# Mutating a minibinder against a Moraxella PepSY domain-containing protein

Target, a PepSY domain-containing protein from Moraxella: MFSLLGAPAWANTTTDDVDSLLQAYDRAEFTQTRTKAIRKLQERGHQVHSIELQTHHGEPAFVNHTSKNGVRYTVTLTYPNLKIVQERRAN

Starting binder: SDAEKREAFESFVLFLRRQIRKSGLSAEEYLRQPRSMRVARSVAVQAVGLPPDASDEEKRELYLRALQ

Modelled complex:
């Protein structure tokens, strides 16, 4: 399963991780789910500056960079169920 | 909405740009891989409204312009 193809640049994303992200982008509801992620964070008081689909513990997840009350956060929501699994102050 | 679809498309283009950079391949070489092209084809139809019967070359050209 794990492939040794060289440099650390792919250590963040394995072949199985890439396939999982491709499957998420391929879902007909991807755009709607991405919008719902942003709205969920806005309802919690966040201003969302960026949202990217990445892997978190091997599963697809939206990683958001936000601010709330002048404080910057990184907020990770699972895809597609949008469960908040990380909310970390960035500075 | 059309704006939401465009933002989702741009998110996928950014994802492709990162994967291409990590792969060491050119964008054209990366997009000739069947796995990558299958998803790119689906996103092009859903997000930007390309006809489903557009050729793979037409769809690849769309992404090559977007990845410049």
């Amino acid at each position: 399963m794990f492939s040794l193809l060289g440099a650390p640049a792919w250590a963040n994303t394995t072949t199985d991780d890439v396939d999982s992200l491709l499957q998420a982008y391929d879902r007909a509801e991807f755009t709607q789910t991405r919008t719902k992620a942003i709205r969920k964070l806005q309802e919690r008081g966040h201003q969302v500056h960026s949202i990217e689909l990445q892997t978190h513990h091997g599963e697809p997840a939206f990683v958001n960079h936000t601010s709330k009350n002048g404080v910057r956060y990184t907020v990770t929501l699972t895809y597609p169920n949008l469960k908040i699994v990380q909310e970390r102050r960035a500075n | 909405s059309d704006a939401e679809k465009r933002e989702a498309f741009e998110s996928f283009v950014l994802f492709l740009r990162r994967q291409i950079r990590k792969s060491g391949l050119s964008a054209e070489e990366y997009l000739r891989q069947p796995r990558s092209m299958r998803v790119a084809r689906s996103v092009a139809v859903q997000a930007v409204g390309l006809p489903p019967d557009a050729s793979d070359e037409e769809k690849r050209e769309l992404y090559l312009r977007a990845l410049q």

Every structure and binding effect described here is computed, not measured.

## Candidate 1: F15A

Problem: In binder helix 1, F15 rests against target L21, L22 and Y25. Could you assess whether F15A makes a better or a worse binder?

Solution: A far worse binder is predicted, with no reliable pose. Alanine probably leaves this hydrophobic patch uncovered. The starting sequence remains the working design.

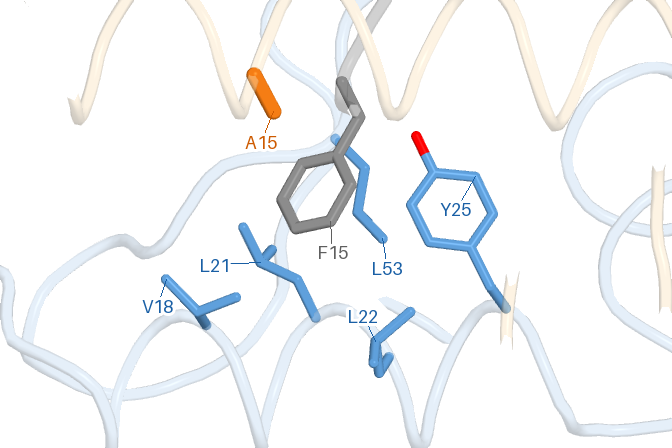
F15A near target L21, L22 and Y25, with the old side chain gray, the new one orange and target residues blue. Only one of the repeated predictions is pictured each time, with dashes for its possible hydrogen bonds; the text counts only contacts that most of the models share.

## Candidate 2: A8R

Problem: Binder A8, in helix 1, sits against target F30 and T31. What would you expect from A8R?

Solution: Expect much weaker binding. No dependable pose emerges, perhaps because arginine cannot fit a space that suits a methyl group.

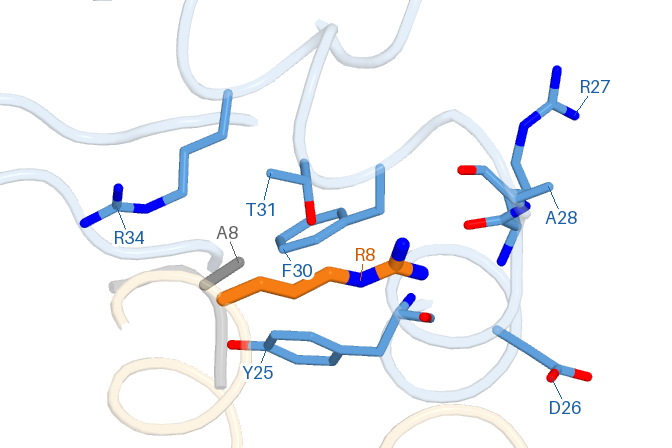
A8R laid onto the earlier pose, near target F30 and T31.

## Candidate 3: F15I

Problem: Binder F15 covers target L21, L22 and Y25. What verdict would you give F15I?

Solution: Unfavourable; predicted binding falls sharply and the pose is uncertain. Hydrophobicity alone seems insufficient, since branched isoleucine lacks the ring's reach and flat face.

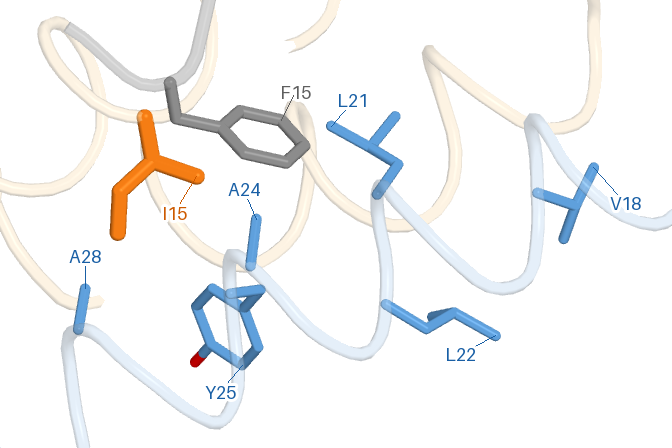
F15I near target L21, L22 and Y25.

## Candidate 4: S42F

Problem: In binder helix 3, S42 hydrogen-bonds to target D26. Does S42F favour binding or disfavour it?

Solution: It strongly disfavours predicted binding, leaving no trustworthy pose. Phenylalanine cannot make that hydrogen bond and may crowd the acidic side chain.

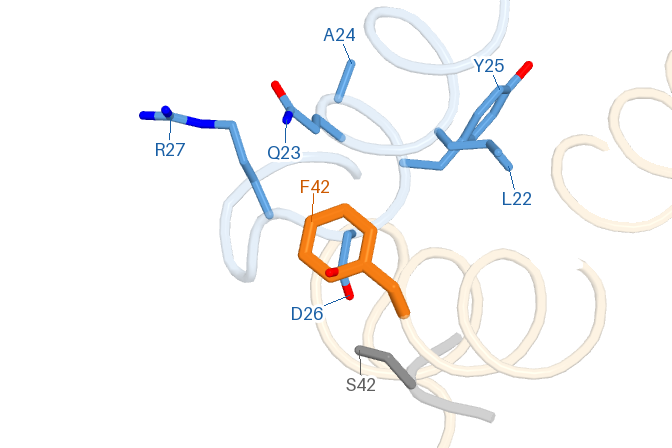
S42F laid onto the earlier pose, near target D26 and R27.

## Candidate 5: Q46M

Problem: Binder Q46, in helix 3, only grazes target D26, R27 and A28. Is Q46M a good or a bad idea for binding?

Solution: A bad idea; computed binding drops steeply, and the binder cannot be placed reliably. A polar amide may suit this edge, though such faint contacts do not explain so large a loss.

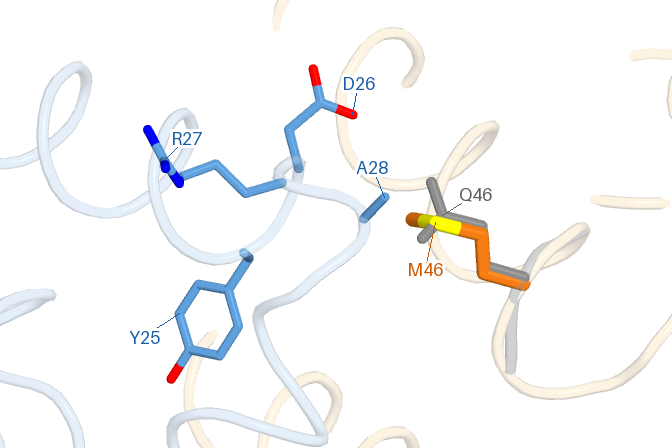
Q46M laid onto the earlier pose, near target D26, R27 and A28.

## Candidate 6: S36I

Problem: Binder S36, in helix 3, has no lasting target contact. Would you say S36I makes a better or a worse binder?

Solution: A far better binder is predicted. I36 meets target L22, plausibly extending the hydrophobic interface where serine was too short and polar. Binder F12 also reaches that leucine as binder R35 leaves it, and binder R18 settles against target E52. S36I joins the working design.

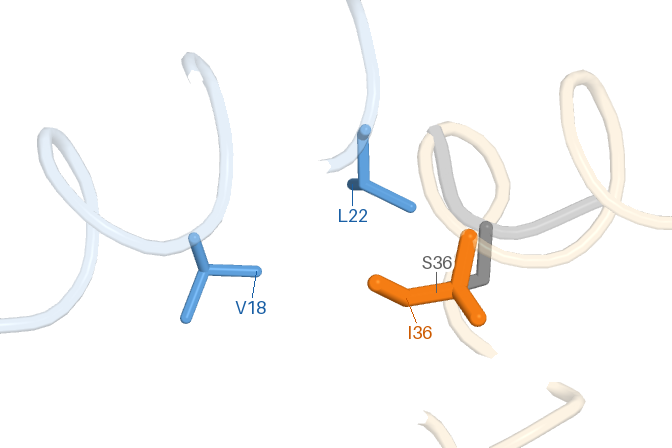
S36I near target V18 and L22.

## Candidate 7: E4L

Problem: Binder E4, in helix 1, touches target T35 and forms a salt bridge with target R39. What would you expect if E4L were applied?

Solution: Expect weaker binding. Leucine still touches T35 but loses the salt bridge, a likely cause. Binder A8 also parts from target F30 and T31, and new contacts along binder helix 3 apparently fail to compensate.

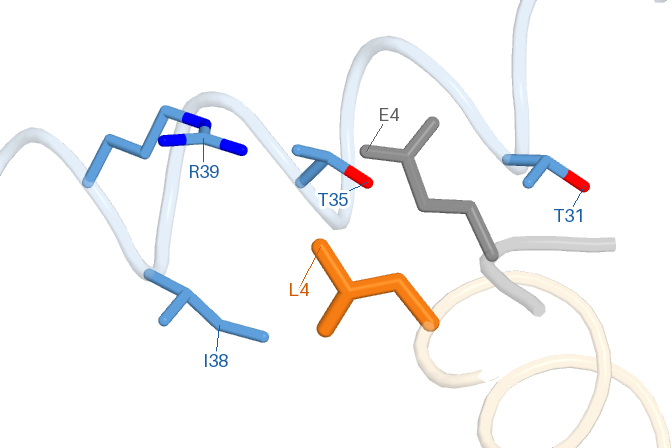
E4L near target T35 and R39.

## Candidate 8: F15Y

Problem: Binder F15 lies on target L21, L22 and Y25. What is your verdict on F15Y, which adds a hydroxyl?

Solution: Unfavourable; modelled binding goes far down. Tyrosine keeps target L21 and Y25 but loses L22. Its hydroxyl is probably costly to bury in this nonpolar patch.

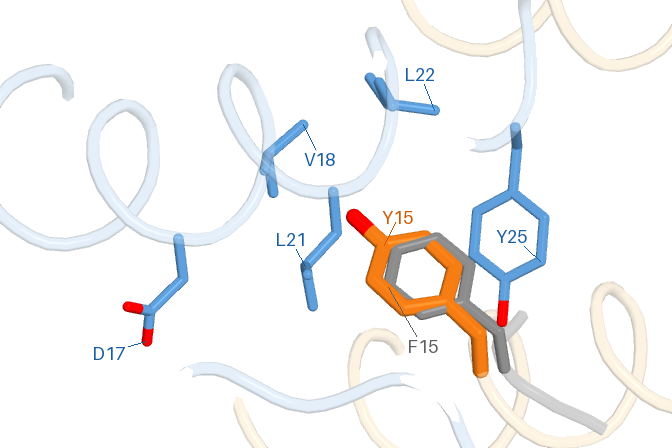
F15Y near target L21, L22 and Y25.

## Candidate 9: L14R

Problem: Binder L14, in helix 1, makes no consistent contact with the target. Does L14R favour binding or disfavour it?

Solution: It favours predicted binding. R14 forms a salt bridge with target E52, and binder S11 switches its hydrogen bond from target Y25 to E52. These gains seem to outweigh the nearby positive charge of target R34 and some lost packing by binder F12 and R18. The working design now carries S36I and L14R.

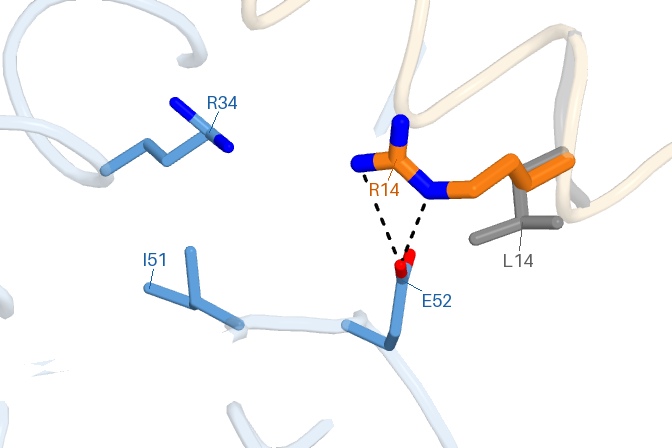
L14R near target R34, I51 and E52.

## Candidate 10: A8Q

Problem: Binder A8 nestles against target F30 and T31. A8Q: good idea or bad idea?

Solution: Bad idea; predicted binding drops a long way. Glutamine touches F30 and hydrogen-bonds to T31, but binder V43 loses target Y25. The longer side chain may shift the binder, at a cost that new hydrogen bonds cannot repay.

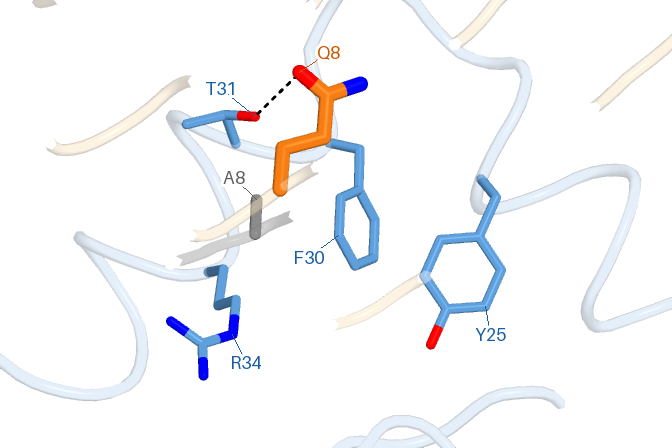
A8Q near target F30 and T31.

## Candidate 11: A8Y

Problem: A8Y puts a ring where the binder's methyl group meets target F30 and T31. Could you judge whether the binder becomes better or worse?

Solution: Much worse, by prediction. Y8 touches F30 and hydrogen-bonds to the backbone of target Y25. Binder E4 moves from target T35 to T31, and binder V43 again loses Y25. Together with arginine and glutamine, this suggests a size limit at position 8.

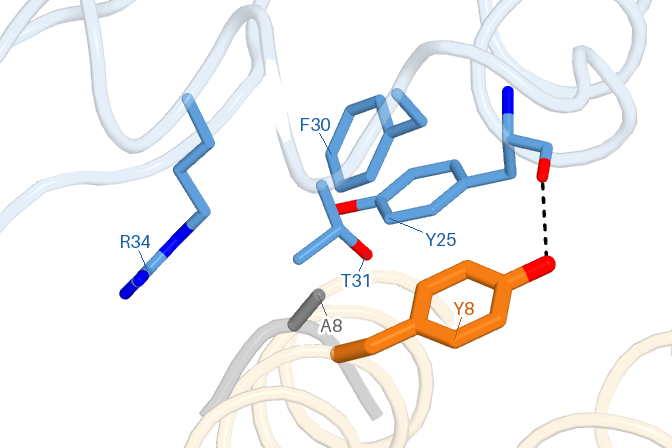
A8Y near target Y25, F30 and T31.

## Candidate 12: K59V

Problem: Binder K59, in helix 4, has no stable contact with the target. What would you expect from K59V?

Solution: Expect stronger binding. Valine does not engage the target either, so the contacts do not explain the gain. K59V joins S36I and L14R in the working design.

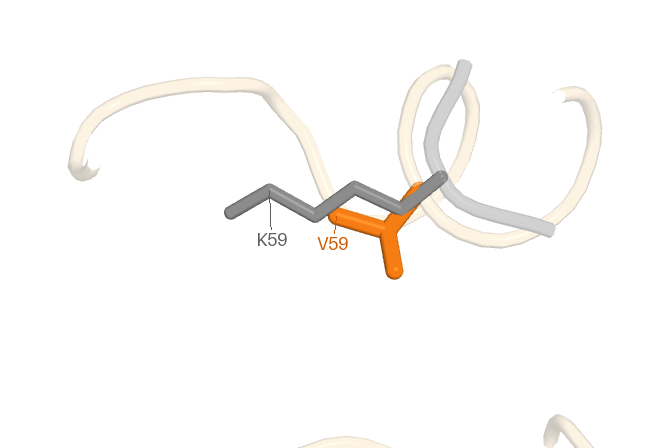
K59V, with no target residue close enough to draw.

## Candidate 13: I36L

Problem: Binder I36 presses against target L22. What verdict would you give I36L?

Solution: Unfavourable; computed binding goes down. Leucine only brushes L22, and despite gains elsewhere, binder E7, A8 and S42 lose contacts with target R34, F30 and D26, respectively. The two side chains are isomers, so shape probably matters here alongside hydrophobicity.

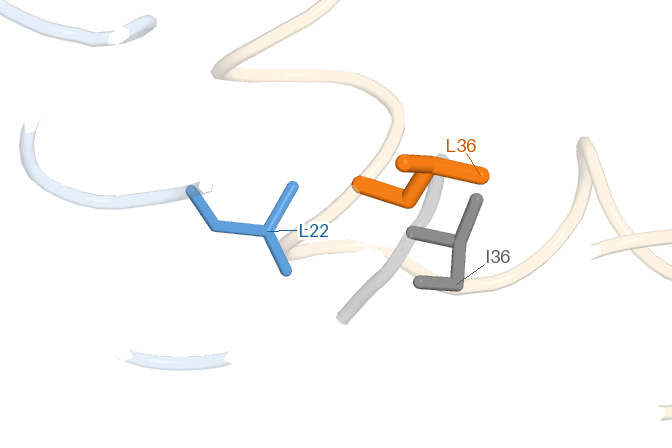
I36L near target L22.

## Candidate 14: E7H

Problem: Binder E7, in helix 1, forms a salt bridge with target R34. Does E7H favour binding or disfavour it?

Solution: Neither, it seems; predicted binding is about the same. Histidine scarcely reaches R34, and binder S11 loses its hydrogen bond to target E52, while binder K22 gains one to target T13. The salt bridge appears dispensable, or its loss is offset. The working design keeps E7.

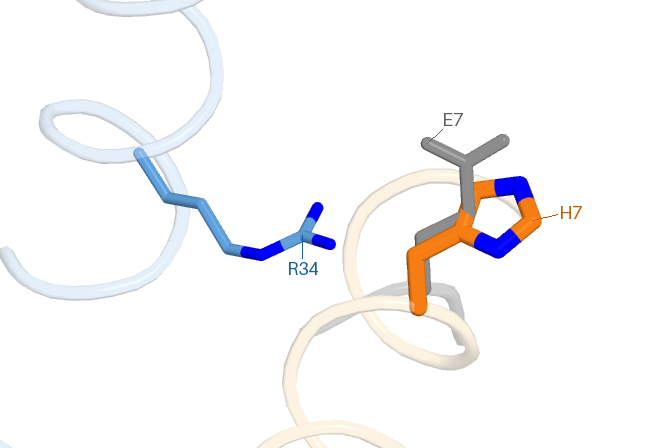
E7H near target R34.

## Candidate 15: F15Y

Problem: With L14R and K59V now present, binder F15 still covers target L21, L22 and Y25. Is F15Y a good or a bad idea here?

Solution: A bad idea; modelled binding again drops sharply. Tyrosine keeps those partners this time, though binder Q46 loses its hydrogen bond to the backbone of target D26. A buried hydroxyl would account for both tyrosine results better than lost packing would.

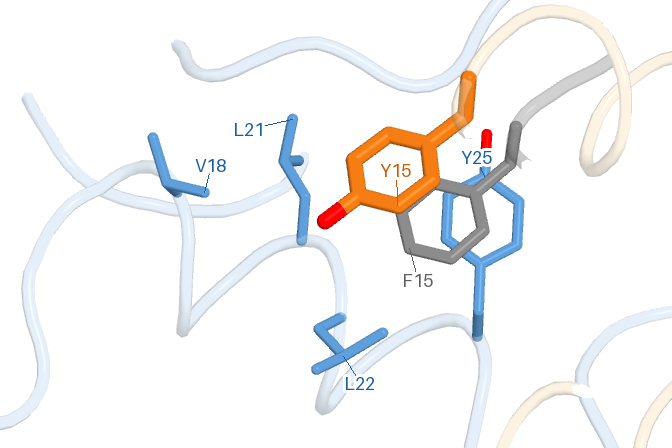
F15Y near target V18, L21, L22 and Y25.

## Candidate 16: F15Q

Problem: F15Q replaces the binder's ring on target L21, L22 and Y25 with a polar amide. Could you assess whether that makes a better or a worse binder?

Solution: A far worse binder is predicted. Glutamine touches Y25 and hydrogen-bonds to it and to the backbone of target L53, but abandons L21 and L22. Polar bonds seem a poor substitute for covering those leucines.

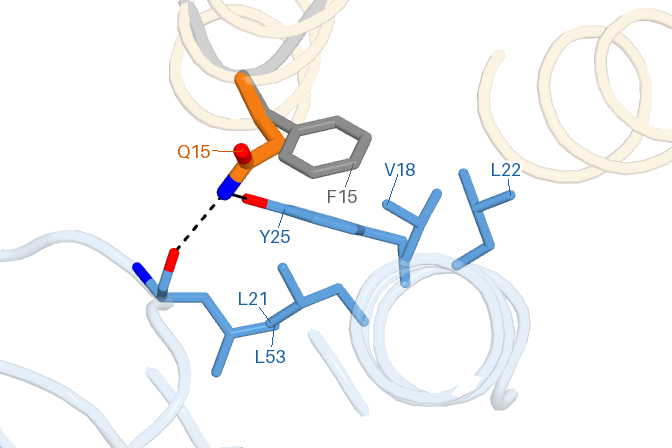
F15Q near target L21, L22, Y25 and L53.

## Candidate 17: E7F

Problem: Binder E7 pairs with the charge of target R34. What would you expect from the mutation E7F?

Solution: Expect far weaker binding, with no convincing pose. Since histidine is tolerated, losing the salt bridge is unlikely to be the whole reason. A larger, wholly nonpolar ring may sit badly at this charged site.

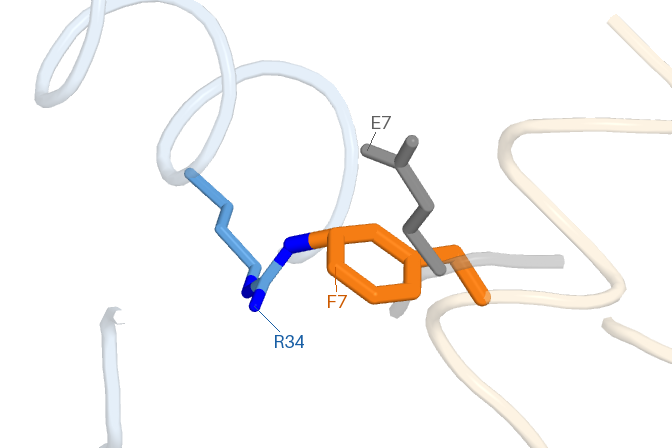
E7F near target R34.

## Candidate 18: Q19V

Problem: Binder Q19, in helix 1, lightly brushes target V18. What is your verdict on Q19V?

Solution: Neutral; predicted binding is roughly flat. Valine packs against V18 and binder S11 gains a hydrogen bond to target Y25, but these contacts apparently add little. The working design keeps Q19.

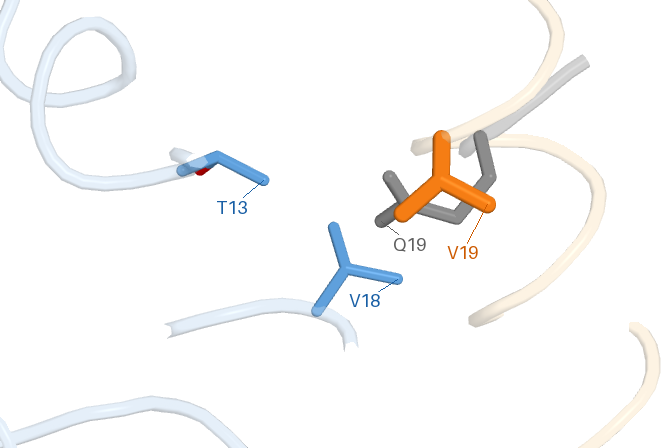
Q19V near target T13 and V18.

## Candidate 19: S42Y

Problem: Binder S42 donates a hydrogen bond to target D26. Does S42Y favour binding or disfavour it?

Solution: It disfavours computed binding. Tyrosine lies against target D26 and R27 and hydrogen-bonds to the backbone of target A28, but the bonds from binder S42 and Q46 to D26 are lost. Both rings tried here seem too bulky, with tyrosine's hydroxyl perhaps softening the loss. The working design keeps S42.

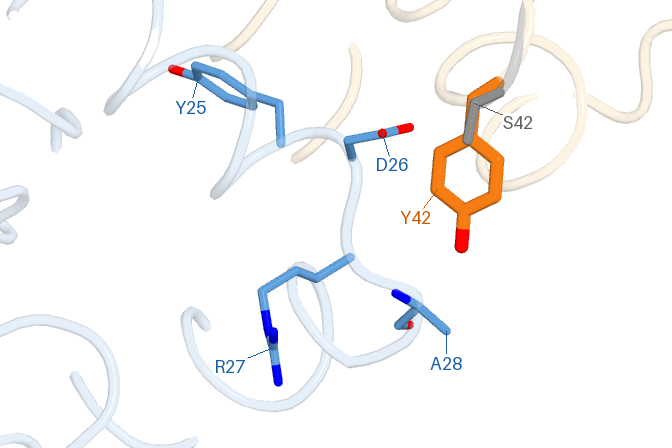
S42Y near target D26, R27 and A28.

## What this target wants from a binder

The best design overall carries L14R, S36I and K59V. It is predicted to bind far better than the start, with a confidently modelled interface.

Final binder: SDAEKREAFESFVRFLRRQIRKSGLSAEEYLRQPRIMRVARSVAVQAVGLPPDASDEEVRELYLRALQ

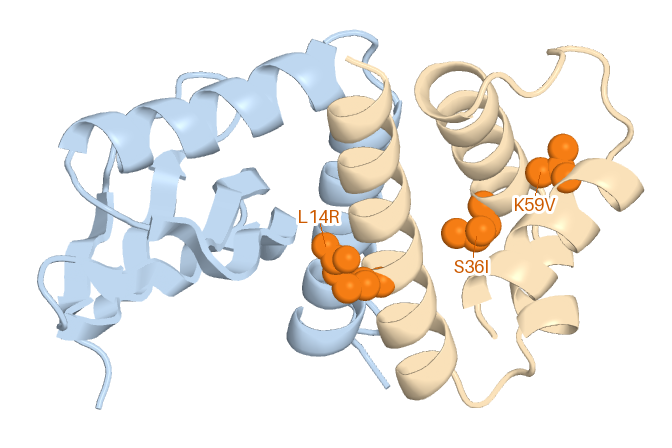
The final complex, with the target pale blue, the binder pale orange and the side chains of L14R, S36I and K59V as orange spheres.

The predictions favour a closely fitted hydrophobic cover over target L21, L22 and Y25, supplied by binder F12, F15, I36, V39 and V43. Position 15 prefers phenylalanine to every smaller or more polar replacement tried, and position 36 prefers isoleucine to serine or leucine. Position 8 does best as a small alanine against target F30 and T31.

Around this core, they favour complementary polar groups: binder R14 with target E52, binder E4 with target R39, and binder S42 and Q46 with target D26. Binder R35 also pairs with target D19, though no mutation tests it. Binder position 7 accepts glutamate or histidine, position 19 accepts glutamine or valine, and valine helps at 59 for reasons the contacts do not reveal.

The predictions argue against bulk at binder positions 8 and 42, polar groups at 15, and the nonpolar replacements tried at 4, 7 and 46. Extra hydrogen bonds do not appear to make up for a disturbed hydrophobic fit.